Client: I have a minibinder designed against the bacterial protein ApaG. How does it sit?

Target: MSNDFNVGVSNTVQISVATRYIEEQSLPEQHKYVYSYTVSIFNQGIEDVQLLSRYWHITDANDKVQEVQGVGVVGEQPTIAPGEDYTYTSGTVMATPTGLMKGYYTMKSASGLQFDAEIPVFALVQPHALH

Starting design: SALEKIKIFVEQAKSGKVSISDIAIEAFKVLQKAAKNGSEEFKKLFYRFLLYVKNGQNQSREELIEIFREMIKVLQ

Backbone model:
Amino acid sequence: MSNDFNVGVSNTVQISVATRYIEEQSLPEQHKYVYSYTVSIFNQGIEDVQLLSRYWHITDANDKVQEVQGVGVVGEQPTIAPGEDYTYTSGTVMATPTGLMKGYYTMKSASGLQFDAEIPVFALVQPHALH
Amino acid sequence: SALEKIKIFVEQAKSGKVSISDIAIEAFKVLQKAAKNGSEEFKKLFYRFLLYVKNGQNQSREELIEIFREMIKVLQ
Repeated sequence: MSNDFNVGVSNTVQISVATRYIEEQSLPEQHKYVYSYTVSIFNQGIEDVQLLSRYWHITDANDKVQEVQGVGVVGEQPTIAPGEDYTYTSGTVMATPTGLMKGYYTMKSASGLQFDAEIPVFALVQPHALH
Repeated sequence: SALEKIKIFVEQAKSGKVSISDIAIEAFKVLQKAAKNGSEEFKKLFYRFLLYVKNGQNQSREELIEIFREMIKVLQ
């Protein structure tokens, strides 16, 4: 059984993301919609893997694209042991109330193999937009 | 038209030859525009689509297809 959103680039790591709209930091009248995202990276392989860098592709509801490339995450390049996970939270400011994020982490295994672990696409959306 | 594009998304999802991520990215572009000027029923379906993408860890192709089929019903 496969779940397209939960399958990474390899069988080595599994990435999941949870998002939250941060109403108290958002200023809709200024087109600022603040979201947090919490990423969990699980090493299901047999070697340590180190997160080297991140890439984010962020599309807002006006088809405007923002790209972010950077070393590490939250000031770290964590090494994740087999069977362990690494979880972090960060944020983004959207110009629209909805948008999509996707990307990848560049990882390096203990054997020296470098690979990109795909971050499945996820939506930024307020929990009560229906009413 | 949005109706024709959504029918294509249904066929792509049913085929299994296009990833859910690729379908979702293209659908977002089409659905956001359609929802902006759409009925309240369509806007609710667009929100359901967004929750599907947001909660993707446990989501199935069948649920995405159902959302698109409901949108088609509303647009006809």

Consultant: It uses its second and third helices. From helix 2, S21 and I25 lie against target V121, F28 covers target D60, A61, T98, G99 and L100, and Q32 hydrogen-bonds to target T98. From helix 3, V53 meets target V121, F122 and A123, while Y47, L50 and K54 gather around target V125. All structures and effects here are computed, not measured: each outcome rests on how a structure predictor rates the interface.

Client: Take that as the working design. What about the candidate K44E+L50A?

Consultant: It scores below the start. Both edits are in helix 3. K44 only grazes target L130, and glutamate makes no lasting contact. L50 spans target T98 and V125, but the shorter alanine reaches only V125, and binder S21 and F28 also lose contacts. Thinner hydrophobic packing is a plausible cause, though the edits are not separated.

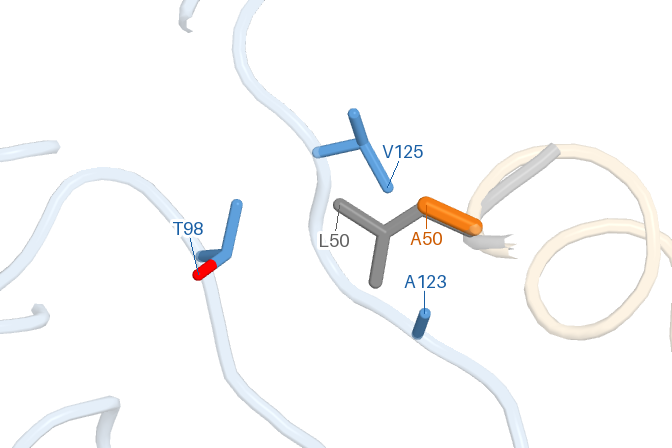
L50A near target T98, A123 and V125, with the old side chain gray, the new one orange and the target blue. Dashes in these pictures mark polar contacts in a single prediction; the discussion ignores those that don't recur across predictions.

Client: What does F28M+V53D do?

Consultant: It is predicted to be severely damaging, and the binder cannot be placed reliably. Methionine replaces the broad ring over target T98, G99 and L100, while aspartate puts a charge where valine meets target V121, F122 and A123. Either could disrupt a largely nonpolar contact.

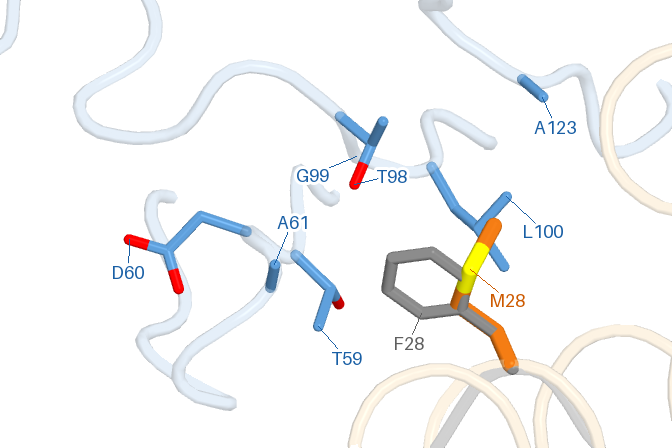
F28M, overlaid on the earlier design's pose, near target A61, T98, G99 and L100.

Client: And G56P?

Consultant: That is expected to help, and it becomes the working design. Glycine, in the loop after helix 3, has no regular partner, whereas proline rests against target P120 and F122. Hydrogen bonds also appear from binder V53, K54 and Q57 to the backbone of target A123, T19 and V17, respectively. Proline probably adds nonpolar surface while stiffening the loop in a useful shape.

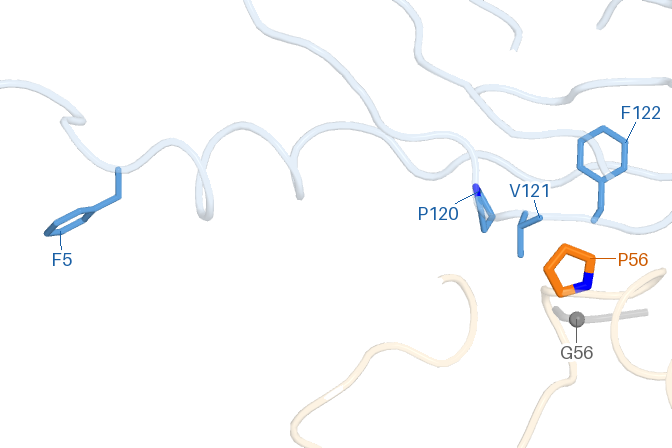
G56P beside target P120, V121 and F122.

Client: How does A24V+F28M+F46Y compare?

Consultant: Predicted affinity decreases sharply. Valine at 24 in helix 2 leans more firmly on target V121, but methionine keeps only target L100 from the ring's wide footprint. In helix 3, tyrosine gives up F46's contact with target H131 and just brushes target T98. Binder S21, Y47 and V53 lose contacts too. I suspect the missing ring at 28, but that edit is not isolated.

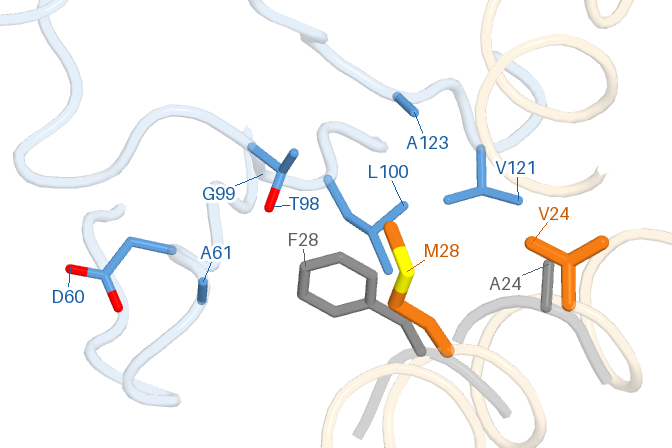
F28M and A24V near target A61, T98, L100 and V121.

Client: What about K43R+K54L?

Consultant: The pair is computed to be strongly unfavorable, with no dependable placement of the binder. Both are in helix 3. K43 has no regular target partner, while K54 lies along target V125 and hydrogen-bonds to the backbone of target T19. Leucine's side chain cannot make that bond.

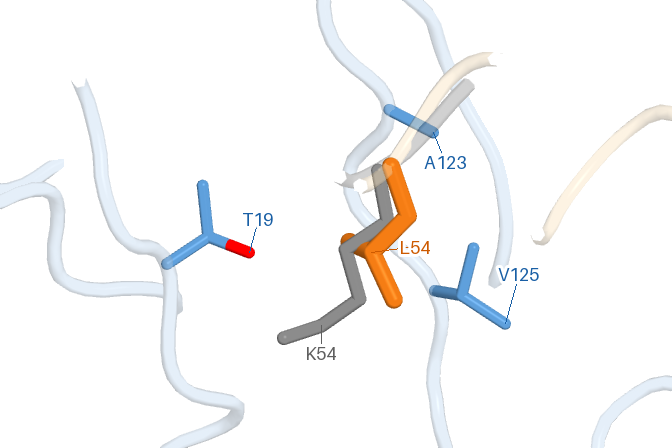
K54L near target T19, A123 and V125.

Client: And K54L alone?

Consultant: It also scores far below the working design, again without a trustworthy pose, so this edit is enough by itself. Lysine offers a long nonpolar stem for target V125 and a charged tip. The site seems to want more than hydrophobicity.

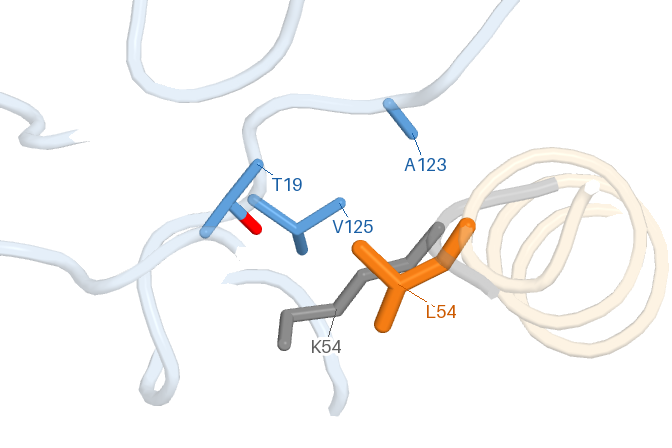
The single edit K54L beside target T19, A123 and V125.

Client: How does V53N fare?

Consultant: It is expected to hurt badly. The backbone hydrogen bond to target A123 survives, but the side-chain packing against target V121, F122 and A123 goes, and binder K54 loses hold of target T19 and V125. A polar amide is apparently a poor substitute for valine on this nonpolar patch.

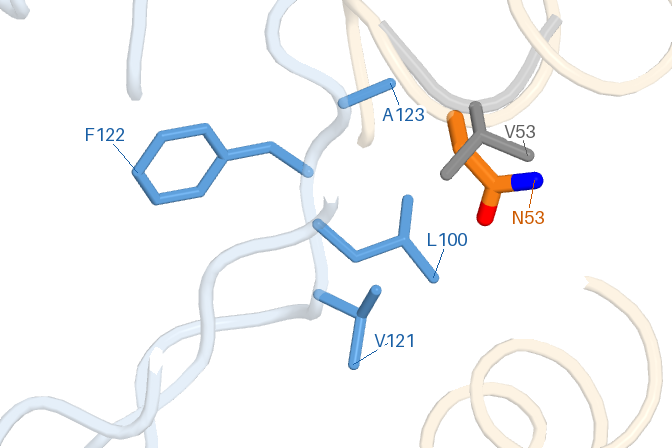
V53N among target L100, V121, F122 and A123.

Client: What about Q32H+Y52F?

Consultant: Predicted affinity increases, and both edits join the working design. Histidine at 32 sits against target A61, as glutamine does. Position 52 in helix 3 stays off the target with or without its hydroxyl. The contacts do not explain the gain or show which edit supplies it.

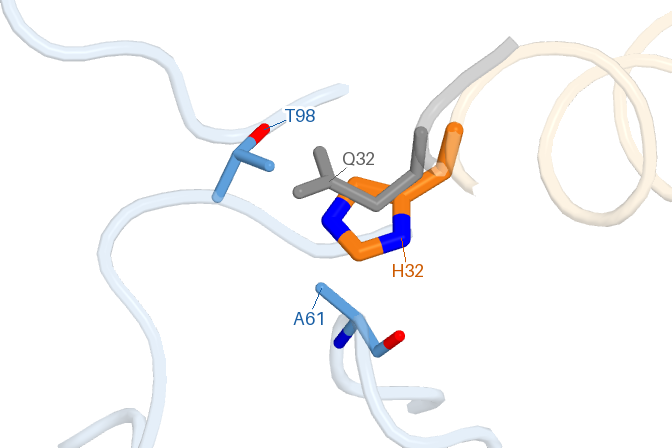
Q32H near target A61 and T98.

Client: And V18E+H32A+F42M?

Consultant: This candidate is computed to be unfavorable. Alanine still touches target A61, and neither loop position 18 nor position 42 in helix 3 engages the target before or after. Binder I25 and F28 gain contacts, but the hydrogen bonds to target A123, T19 and V17 disappear. The binder may shift slightly, though no single edit can be blamed.

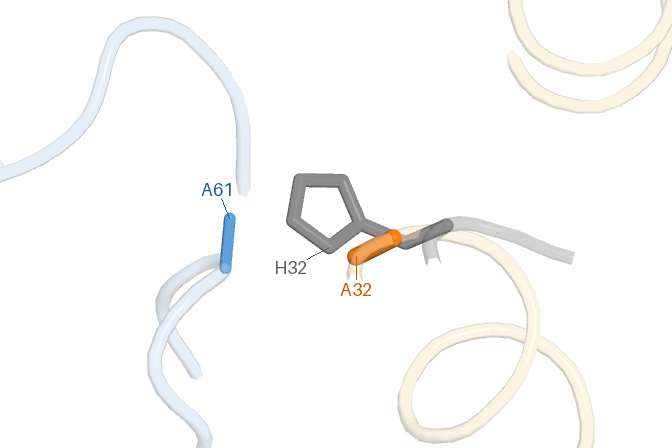
H32A beside target A61.

Client: What does S21D+F28W+P56F give?

Consultant: A large decrease in predicted affinity. Aspartate stays against target V121 but loses serine's hydrogen bond to its backbone. Tryptophan picks up target T59 and D60 while leaving T98. Phenylalanine at 56 abandons target P120 and F122 and merely grazes V121. New polar links from binder H32 and K33 to target D63 do not compensate, so the bigger rings may simply fit less well.

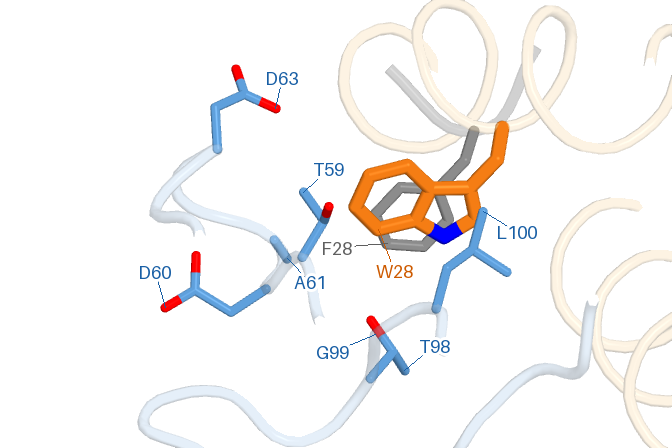
F28W near target T59, D60, A61, T98 and L100.

Client: How about Y47W+N58T+Q59Y?

Consultant: It is predicted to be highly damaging. Tryptophan keeps target V125 and L130 and touches P127, but lacks the hydrogen bond tyrosine makes to the P127 backbone. In the loop, position 58 stays free, while tyrosine at 59 gains packing and a hydrogen bond with target V121. Losing the Y47 hydroxyl may matter, but the contacts do not clearly account for so large a drop.

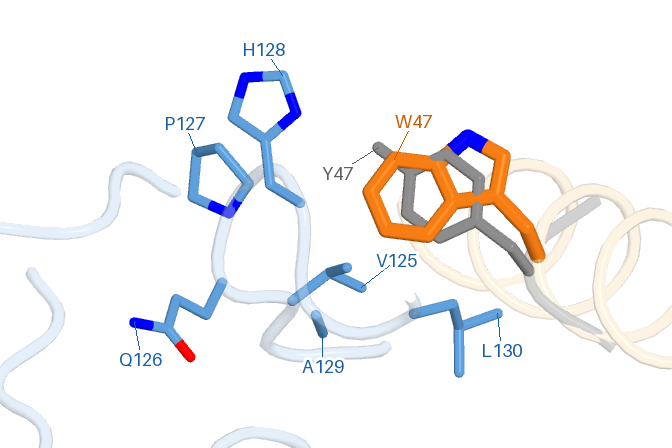
Y47W beside target V125, P127 and L130.

Client: And E63D in the binder?

Consultant: It is predicted to be tolerated, with essentially no change, and the working design stays. This helix 4 position is away from the target, and the edit keeps its charge.

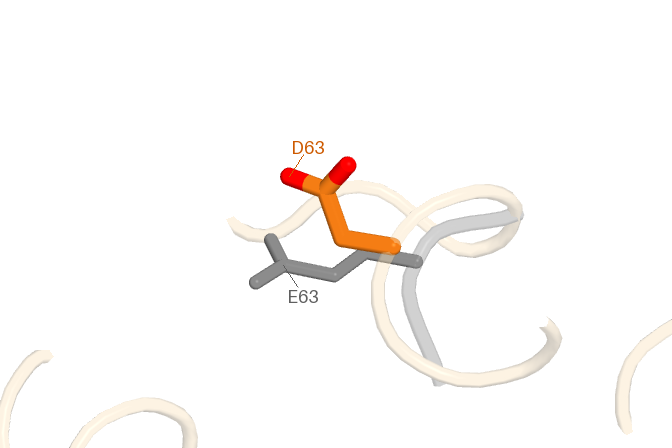
E63D, with no target residue near enough to draw.

Client: What about S19D?

Consultant: It scores about level with the working design and is not adopted. Neither side chain at this loop position, just before helix 2, holds on to the target. Binder S21 loses its hydrogen bond to target V121 without evident cost.

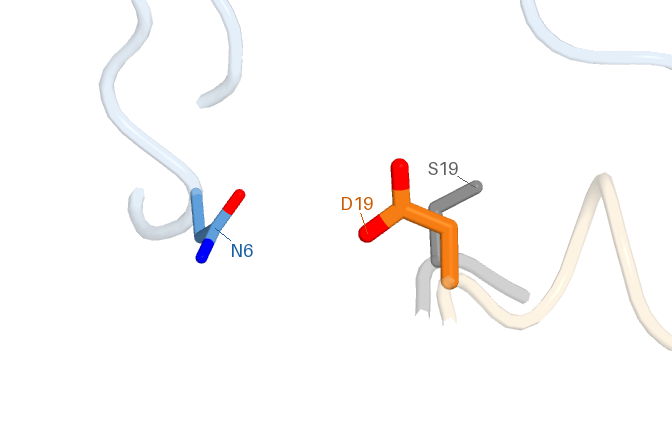
S19D with target N6.

Client: How does V18E+K44E+E62D do?

Consultant: Predicted affinity is about unchanged, so it is not kept. Positions 18 and 62, the latter in helix 4, remain clear of the target. Glutamate at 44 trades a glancing touch on target L130 for a hydrogen bond to target H128, while binder Y47 loses L130. These peripheral changes may cancel or just matter little.

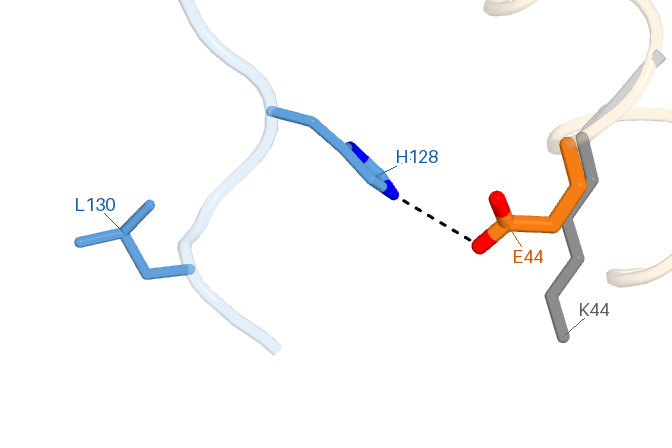
K44E near target H128 and L130.

Client: And F28T+L50F+K54N?

Consultant: That is expected to hurt greatly, and the binder's position becomes uncertain. Threonine removes the ring over target L100, phenylalanine adds bulk beside target V125, and asparagine is much shorter than the lysine that reaches target T19. Any of these could be responsible.

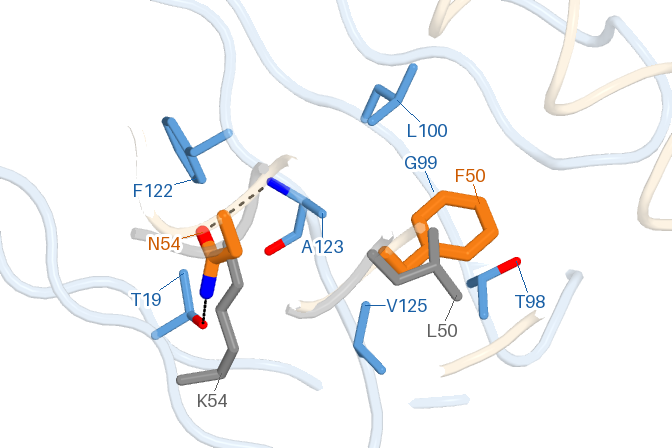
K54N and L50F near target T19, T98, A123 and V125.

Client: What about S19D+I20F+F42M?

Consultant: This is predicted to be advantageous and becomes the working design. Phenylalanine at 20 in helix 2 reaches target V121, which isoleucine does not. Binder D22 gains a salt bridge to target K102, and I25 and F28 widen their contacts. Position 42 stays off the target, and D19 sits near the like-charged target E118. Since S19D alone is neutral, the new ring is a plausible contributor, though it is not isolated. The hydrogen bonds to target T19 and V17 vanish, so they appear dispensable here.

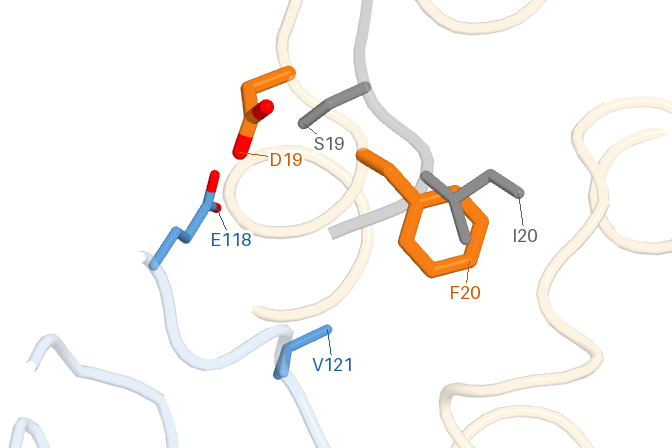
I20F and S19D near target V121 and E118.

Client: How does V53E compare?

Consultant: It scores far below the working design. As with asparagine, the backbone bond to target A123 persists while the side-chain packing is lost. Binder F20 and I25 also come off target V121. This patch seems to reject polar side chains, charged or not.

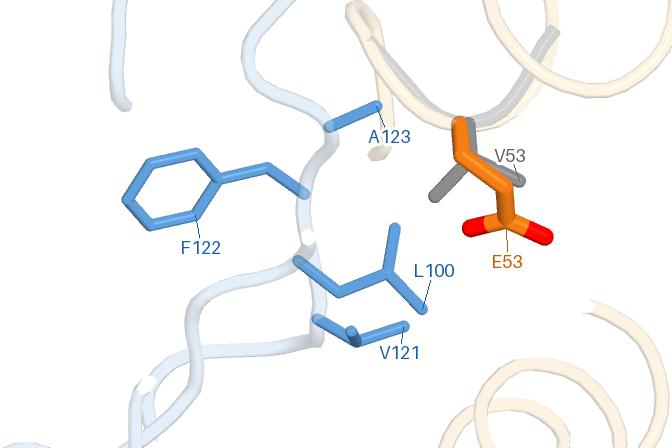
V53E among target L100, V121, F122 and A123.

Client: And L51V+K54H+Q59M?

Consultant: It is computed to be very unfavorable. The shorter valine in helix 3 no longer reaches target L130. Histidine exchanges lysine's contact with target V125 for a hydrogen bond to the target A123 backbone, and methionine loses the bond Q59 now makes to the target V121 backbone. Binder I25, H32 and P56 lose contacts as well. This fits a preference for lysine at 54, although the edits share the blame.

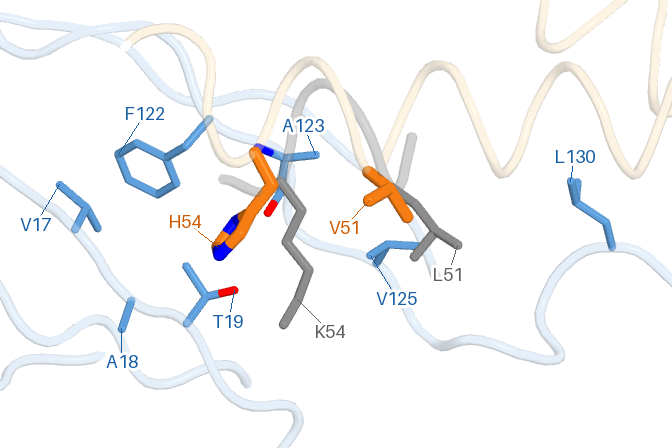
K54H and L51V near target T19, A123, V125 and L130.

Client: Which design comes out best overall?

Consultant: The one carrying S19D+I20F+Q32H+F42M+Y52F+G56P. It scores far above the start, and its interface is predicted with confidence.

Final design: SALEKIKIFVEQAKSGKVDFSDIAIEAFKVLHKAAKNGSEEMKKLFYRFLLFVKNPQNQSREELIEIFREMIKVLQ

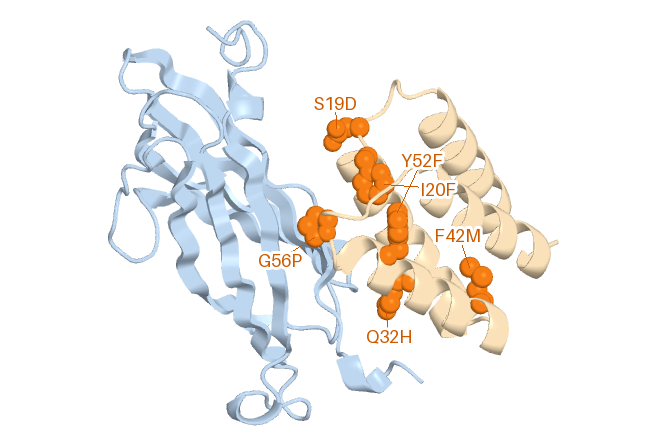
The whole final complex, with the target pale blue, the binder pale orange and side chains that differ from the start as orange spheres.

Client: So what does this target want from a binder?

Consultant: The predictions favor close nonpolar coverage of target V121, F122 and A123, with valine at binder 53, flanked by F20, I25 and a proline at 56 against target P120 and F122. They favor lysine at 54 along target V125, with Y47, L50 and L51 covering the stretch from there to target L130. On helix 2 they favor phenylalanine at 28 over target T98, G99 and L100, and histidine at 32 beside target A61. Polar links from binder S21 and Q59 to the target V121 backbone, and from D22 to target K102, accompany that packing.

The clearest things to avoid, each supported by single edits, are polar side chains at 53 and leucine at 54. Every candidate that replaces F28, Y47 or L50 also scores lower, though always with other edits present. Acidic substitutions at the periphery make little predicted difference, and extra contacts or bigger rings do not by themselves mean higher predicted affinity.